Student: The target is thioredoxin, with this sequence: MENLQAILQSATPVLIDCFATWCGPCKMVPPILKEVKDKFGESLRIIKIDIDRNQQLSAQWQISSVPTLLLFREGRLLWRQSGVVPAHQLIPLLQQQLS

The starting binder is a nanobody, numbered sequentially along its chain: QWQLVESGGGLVQAGGSLRLSCTASGRIPRDLVTGWYRQTAGNEREWVAFILRNGKTIYADSVKGRFTISRDNAKNTVYLQMNSLKPEDTAVYYCARWVYVPVTNSLRRYWGQGTPVTVSS

Computed backbone of the complex, before any changes:
Amino acid sequence: MENLQAILQSATPVLIDCFATWCGPCKMVPPILKEVKDKFGESLRIIKIDIDRNQQLSAQWQISSVPTLLLFREGRLLWRQSGVVPAHQLIPLLQQQLS
Amino acid sequence: QWQLVESGGGLVQAGGSLRLSCTASGRIPRDLVTGWYRQTAGNEREWVAFILRNGKTIYADSVKGRFTISRDNAKNTVYLQMNSLKPEDTAVYYCARWVYVPVTNSLRRYWGQGTPVTVSS
Repeated sequence: MENLQAILQSATPVLIDCFATWCGPCKMVPPILKEVKDKFGESLRIIKIDIDRNQQLSAQWQISSVPTLLLFREGRLLWRQSGVVPAHQLIPLLQQQLS
Repeated sequence: QWQLVESGGGLVQAGGSLRLSCTASGRIPRDLVTGWYRQTAGNEREWVAFILRNGKTIYADSVKGRFTISRDNAKNTVYLQMNSLKPEDTAVYYCARWVYVPVTNSLRRYWGQGTPVTVSS
């Protein structure tokens, strides 16, 4: 895994998709994130984290639901939300947090 | 309201066996995934084994071949049969249930209270 701490500290915001491989609803998130990436381009970095392969991070972030999205910038958690959020709702939420 | 109650923990010699039980009591929502986690002193909880609604089982590498998860739907109980126990299996074992939440289209985890297991050498 790339040095996640350095990524989270960067000026480029990072959207993290916390998922599990056995999670049905989680399968709906990748197409949504493609729409998000198409909108934001290089102004937003997107990373997927499997909570079963990253149990220490999952505990640190207190992940109790999947999927869960986390938005970081400059080491600071700006926003989090559990569940599947359609792109038409997610994109404005992210724009608001990054404004 | 419902809750998860674990039982079956205790002290056992290395090489021995224990069977843990996790029973949901009260009004019972349908879960999609039930599983076992464990926590050793100074560490975070780690998953051990899951059983999905369709009966598929998934195991952590450290317990494959030694632990077996199973379900009795009539008793609303999930079991963890632990064989060939090692001192490193010493932990508090927690039952967890991942329940579908329709409004958010997510799976949410609910914990039991934990049952201690000590494996002496």

All structures and outcomes here are computed predictions about the binding interface, not measurements.

Should the Val33Glu/Phe50Trp/Ser106Asp/Arg109Tyr variant of the binder bind worse than the starting design?

Tutor: Yes, it is predicted to bind far worse. Originally, binder Val33 and Phe50 rest against target Trp22, while binder Arg109 hydrogen-bonds to the backbone of target Ile63 and Ser64. The variant cannot be placed reliably, so its contacts are unknown and no single edit takes the blame. The starting design remains the current lead.

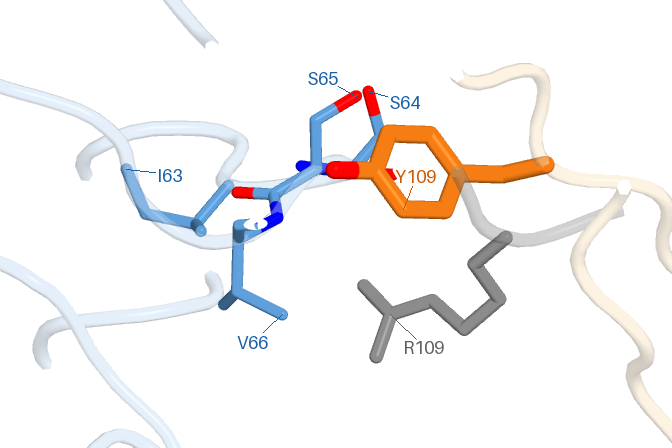
Arg109Tyr laid onto the earlier pose near target Ile63, Ser64, Ser65 and Val66, with the old side chain gray, the new one orange and target residues blue. Throughout, dashed lines are the polar contacts of just the one model drawn; the description keeps to bonds found in a majority of the models.

Student: Does Phe50Trp/Tyr100Asp/Ser106Tyr/Leu107Ile raise binding?

Tutor: It doesn't; predicted binding falls sharply. Binder position 50 trades target Trp22 for Ile51, Asp52 and Gln55, and position 100 loses target Pro25. The new Tyr106 meets target Ser65 and Gly83, and binder Ile107 keeps the backbone bond to target Val66, but hydrogen bonds to target Gln55 and Val84 disappear. The new packing apparently cannot repay those losses.

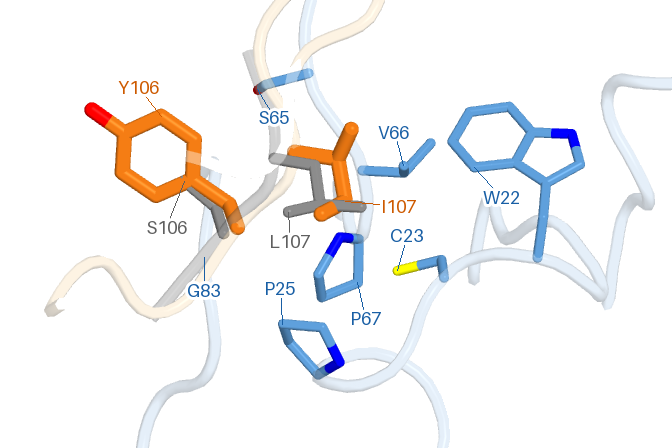
Leu107Ile and Ser106Tyr among target Trp22, Cys23, Pro25, Ser65, Val66 and Gly83.

Student: Does Arg109Tyr alone reduce the binder's hold?

Tutor: Yes, the predicted hold is greatly reduced, and no dependable pose emerges. Arginine's long, flexible side chain donates a hydrogen bond to the backbone of target Ile63, which a rigid tyrosine ring probably cannot reproduce. This edit could be enough to explain the first variant's loss.

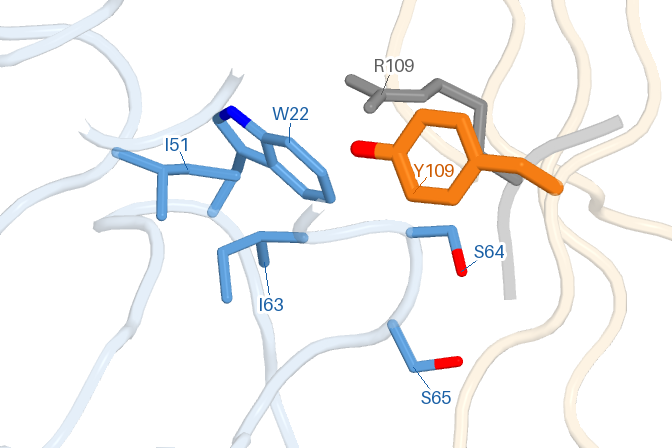
Arg109Tyr laid onto the earlier pose beside target Trp22, Ile51, Ile63, Ser64 and Ser65.

Student: What's the likely effect of Ile58Val/Thr104Trp/Asn105Val/Arg108Tyr?

Tutor: Likely a loss in binding. The binder's shorter Val58 no longer reaches target Trp22, and its Val105 keeps target Val84 but loses Pro25. Binder Trp104 retains the backbone bond to target Val84, and binder Tyr108 leans on target Ser65. The missing nonpolar contacts may outweigh that addition.

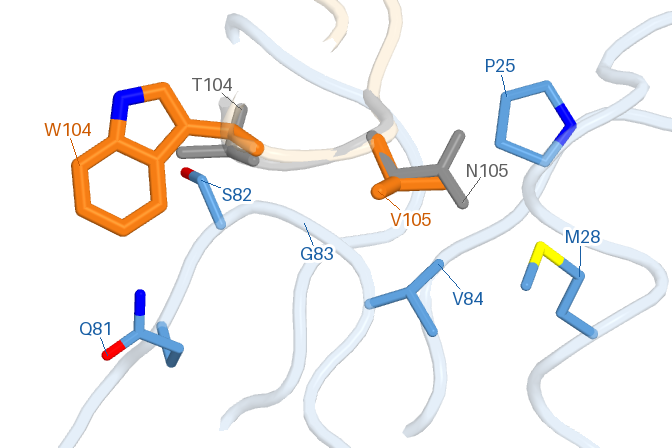
Asn105Val and Thr104Trp near target Pro25, Met28, Gly83 and Val84.

Student: Should Thr34Ser bind worse than the current lead?

Tutor: No, it is expected to bind better. This CDR1 edit removes a methyl group next to binder Val33, but neither threonine nor serine steadily touches the target, so the contacts don't explain the gain. Thr34Ser is carried forward.

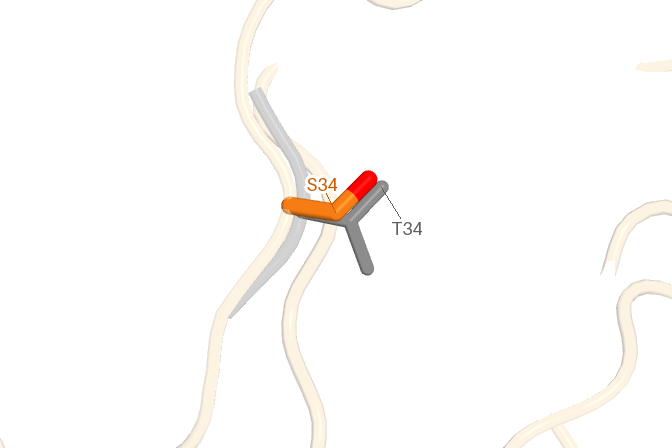
Thr34Ser, with no target residue close enough to draw.

Student: Say whether Leu52Tyr/Thr104Asn raises binding.

Tutor: It doesn't; it lowers predicted binding. Binder Tyr52 touches target Trp22 as leucine does. Binder Asn104 keeps the bond to target Val84, while adding contact with target Gly83 and a hydrogen bond to the backbone of target Ser82. These contacts leave the loss unexplained; an extra hydrogen bond is no guarantee of improvement.

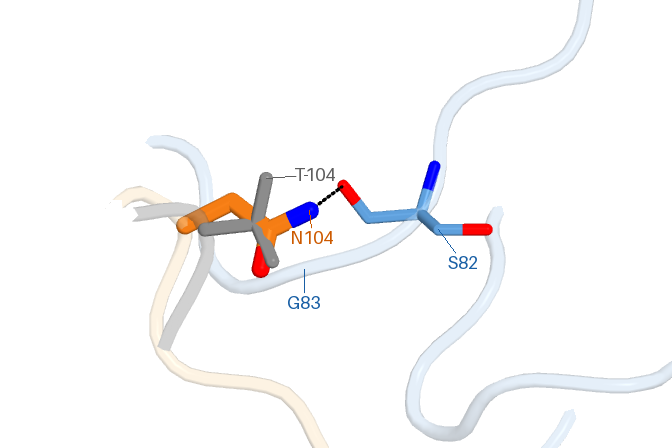
Thr104Asn beside target Ser82 and Gly83.

Student: Does Thr57Leu/Val101Pro/Thr104Gly/Ser106Leu weaken the hold?

Tutor: Yes, the modelled hold is reduced. Binder position 104 loses its backbone bond to target Val84, and binder Leu106, like the serine it replaces, only grazes the target. Binder positions 57 and 101 make no lasting contact. Glycine loosens a backbone and proline restricts it, so the CDR3 loop may change shape.

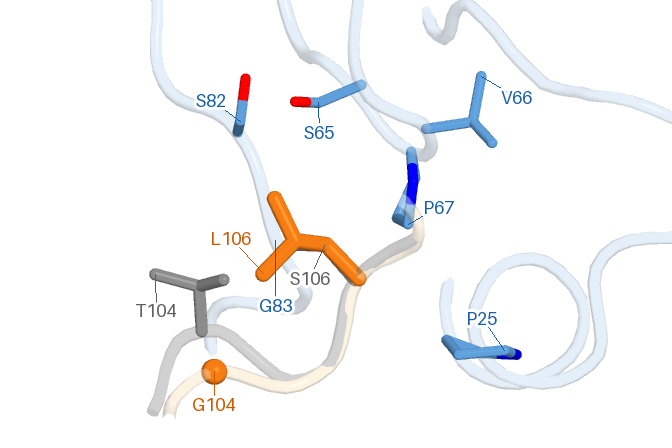
Ser106Leu and Thr104Gly near target Pro25, Ser65, Val66, Pro67, Ser82 and Gly83.

Student: What's the likely effect of Thr57Leu/Val101Ile?

Tutor: Likely a gain in binding. Neither position engages the target before or after, although the binder's framework Trp47 picks up packing against target Gln55. The benefit is presumably indirect and cannot be assigned to either edit. Both join the current lead.

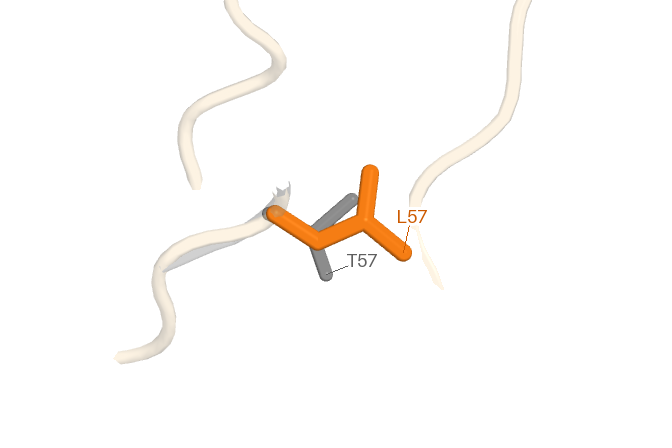
Thr57Leu, with no target residue within drawing range.

Student: Should Val33Phe/Asn105Trp/Ser106Trp/Leu107Ile bind worse than the current lead?

Tutor: Yes, far worse, by prediction. In the current lead, binder Val33 and Leu107 touch target Trp22, and binder Asn105 touches target Pro25 and Val84. The variant has no trustworthy placement. Its bulky aromatic rings may overcrowd a surface fitted to smaller side chains.

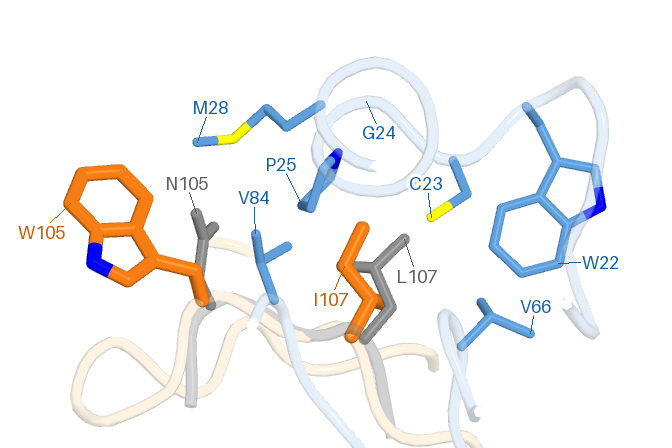
Leu107Ile and Asn105Trp with target Trp22, Cys23, Pro25, Met28, Val66 and Val84.

Student: Does Ile28Asp/Pro29Leu/Asp31Val/Pro102Glu raise binding?

Tutor: It doesn't; predicted binding is flat. None of these binder positions makes a stable target contact in either form, which may be why such different chemistry is tolerated. The variant is not kept.

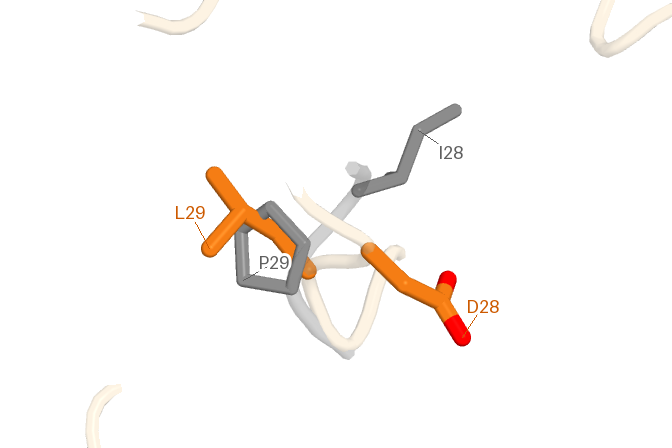
Ile28Asp and Pro29Leu, with no target residue near enough to show.

Student: Does Leu32Asp/Asn54Ser/Ile58Leu/Pro102Glu reduce the hold?

Tutor: No, the predicted hold becomes firmer. Binder Ile58 only brushes target Trp22 in the current lead, whereas leucine settles against it, perhaps because branching farther from the backbone suits the ring's position. The other edited residues make no steady contact, and binder Trp47 loses a hydrogen bond to the backbone of target Asp52. Ile58Leu is a plausible contributor but isn't isolated. All four edits are carried forward.

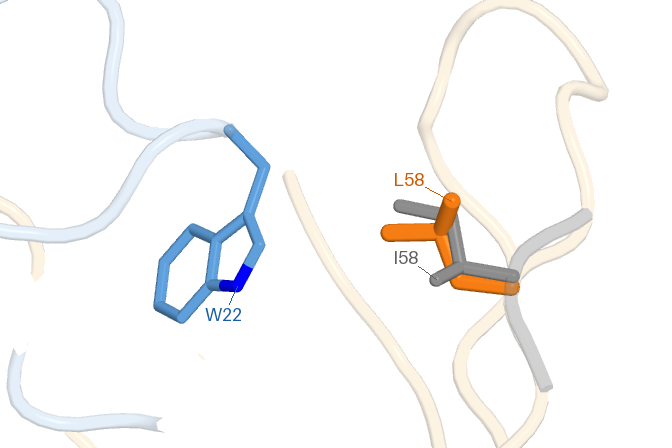
Ile58Leu beside target Trp22.

Student: What's the likely effect of Val33Leu/Trp98Leu/Thr104Leu/Arg109Tyr?

Tutor: Likely a large loss in binding, with no reliable pose. Binder Trp98 spans target Trp22, Ile51, Ser64, Ser65 and Val66, a surface leucine is probably too small to cover. However, Arg109Tyr is damaging by itself, so the other edits' shares are uncertain.

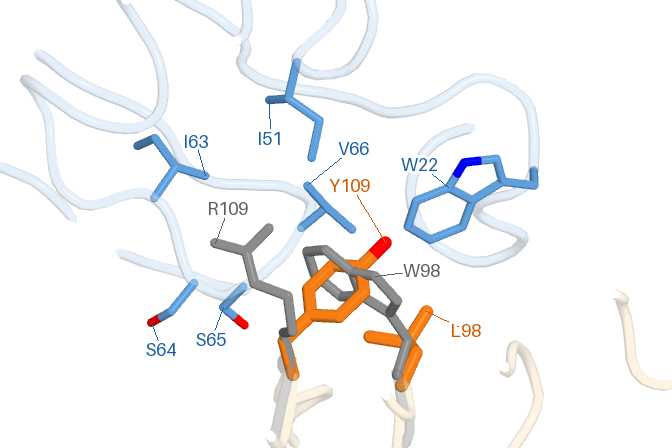
Trp98Leu and Arg109Tyr laid onto the earlier pose near target Trp22, Ile51 and Ile63 through Val66.

Student: Should Val103Ala bind worse than the current lead?

Tutor: No, it is predicted to bind about the same. Although this binder position lies in CDR3, neither valine nor alanine consistently meets the target, so trimming it seems to cost nothing. Valine stays.

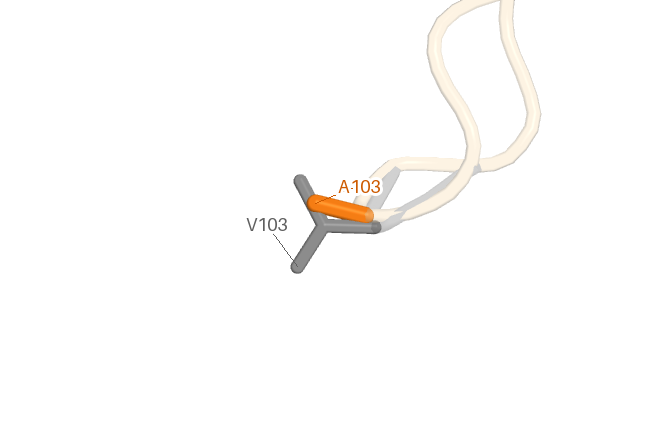
Val103Ala, with no target residue close enough to appear.

Student: Say whether Trp98His/Asn105Ser raises binding.

Tutor: It doesn't; computed binding drops steeply. Binder His98 keeps target Trp22 but gives up Ile51 and Ser64 through Val66, while binder Ser105 keeps target Val84 but loses Pro25. Binder Val33 also leaves target Trp22, although binder Tyr37 gains hydrogen bonds to target Trp22 and Asp52. The smaller side chains appear to leave the interface underfilled.

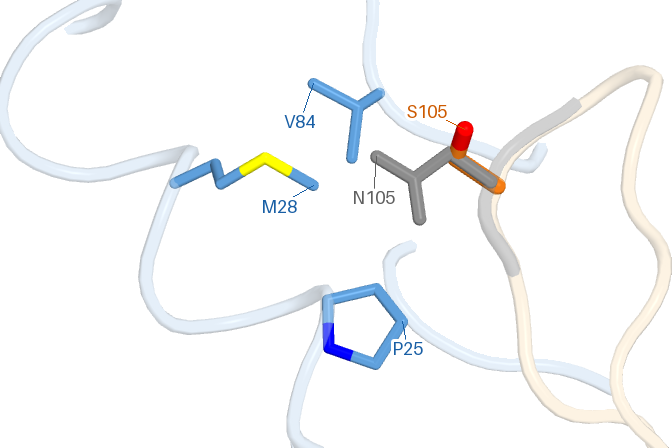
Asn105Ser near target Pro25, Met28 and Val84.

Student: Does Leu52Trp/Arg108Gln loosen the hold?

Tutor: Yes, the predicted hold is much weaker. Binder Trp52 still touches target Trp22, and binder Gln108 hydrogen-bonds to target Ser64, which arginine only skims. But binder Trp98 loses that serine, and framework contacts rearrange: the backbone bond to target Gln55 passes from binder Trp47 to Arg45, and binder Glu44 leaves target Ala59. A large ring at position 52 may fit poorly, consistent with the Leu52Tyr variant, though neither edit is tested alone.

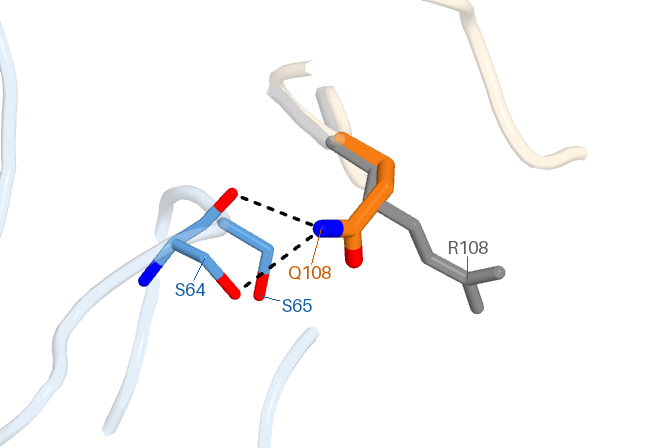
Arg108Gln beside target Ser64 and Ser65.

Student: What's the likely effect of Val33Ile/Tyr100Thr/Ser106Phe/Leu107Gly?

Tutor: Likely a large loss in binding, and the variant's placement is uncertain. In the current lead, binder Tyr100 lies against target Pro25, and binder Leu107 against target Trp22 and Cys23. Threonine and glycine offer much less nonpolar surface, which plausibly contributes.

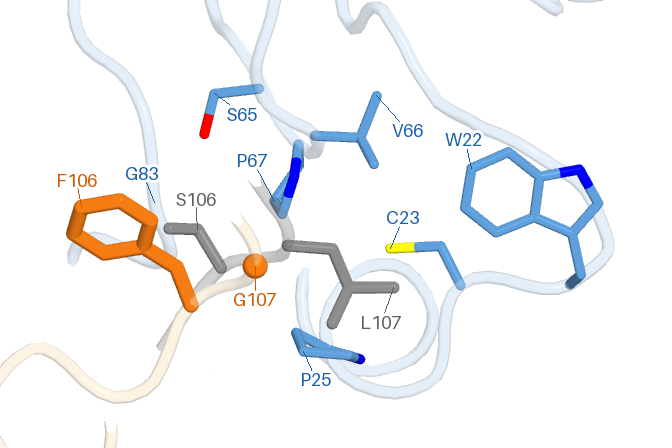
Leu107Gly and Ser106Phe laid onto the earlier pose near target Trp22, Cys23, Pro25, Val66 and Gly83.

Student: Should Trp98Leu/Leu107Phe bind worse than the current lead?

Tutor: Yes, it is expected to bind far worse, with no convincing pose. Both original binder residues contact target Trp22 and Val66, the leucine reaching the latter through a backbone bond. Shrinking one while enlarging the other keeps them hydrophobic, so shape probably matters here too.

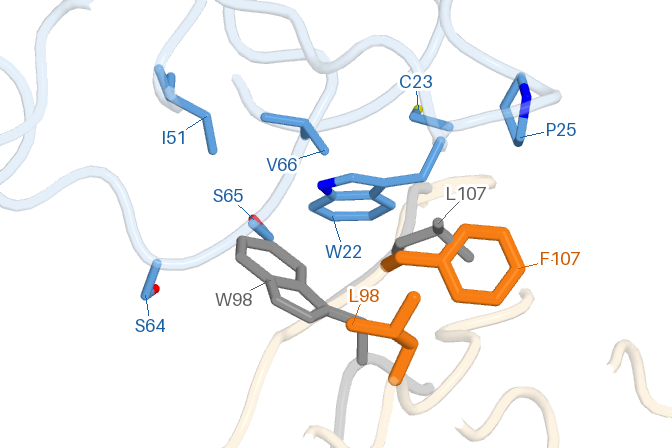
Leu107Phe and Trp98Leu with target Trp22, Cys23, Pro25, Ile51 and Ser64 through Val66.

Student: Does Asp32Glu/Leu58Ile/Thr104Gly/Ser106Leu raise binding?

Tutor: It doesn't; predicted binding is flat, and the current lead stays. Binder position 32 remains out of contact and position 58 eases off target Trp22, but binder Leu106 now rests on target Ser82 and Gly83, possibly compensating. Binder Gly104 keeps the backbone bond to target Val84 this time, so glycine alone doesn't explain that bond's earlier loss.

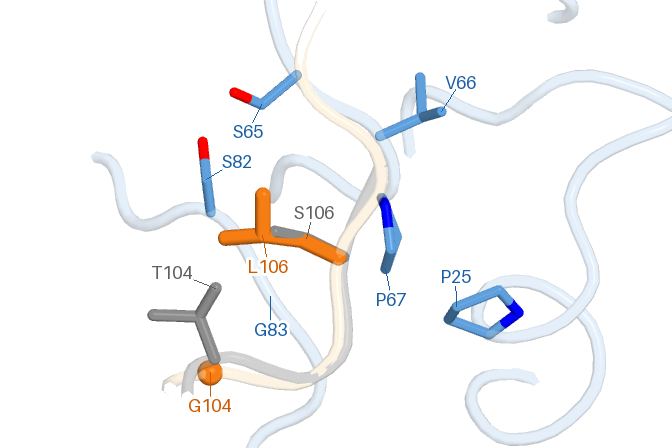
Ser106Leu and Thr104Gly with target Pro25, Ser65, Val66, Pro67, Ser82 and Gly83.

Student: Which design is best overall?

Tutor: The one carrying Leu32Asp/Thr34Ser/Asn54Ser/Thr57Leu/Ile58Leu/Val101Ile/Pro102Glu. It is predicted to bind far better than the start, with a confidently modelled interface. Its sequence is: QWQLVESGGGLVQAGGSLRLSCTASGRIPRDDVSGWYRQTAGNEREWVAFILRSGKLLYADSVKGRFTISRDNAKNTVYLQMNSLKPEDTAVYYCARWVYIEVTNSLRRYWGQGTPVTVSS

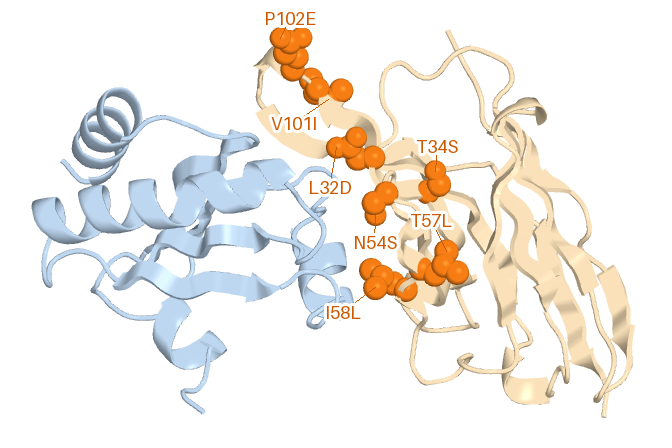
The whole final complex, with the target pale blue, the binder pale orange and side chains that differ from the start as orange spheres.

Student: What does this target want from a binder?

Tutor: The predictions favor a fitted hydrophobic cradle around target Trp22, made of binder Val33, Phe50, Leu52, Leu58, Trp98 and Leu107. The broad ring of binder Trp98 also covers target Ile51 and Ser64 through Val66, while binder Tyr100 and Asn105 cover target Pro25.

They also favor backbone hydrogen bonds from binder positions 104, 107 and 109 to target Val84, Val66 and Ser64, respectively, with arginine at 109 reaching the backbone of target Ile63. In the binder's framework, Glu44 lies against target Gln56 and Ala59, and Trp47 against target Asp52 and Gln55.

The predicted gains preserve this core and mostly change residues outside direct contact. The clearest thing to avoid is tyrosine at binder position 109. Less certainly, because those edits come in groups, the predictions argue against shrinking binder Trp98 or Tyr100, replacing its Asn105 or Leu107, or putting larger side chains at its positions 33, 50 and 52.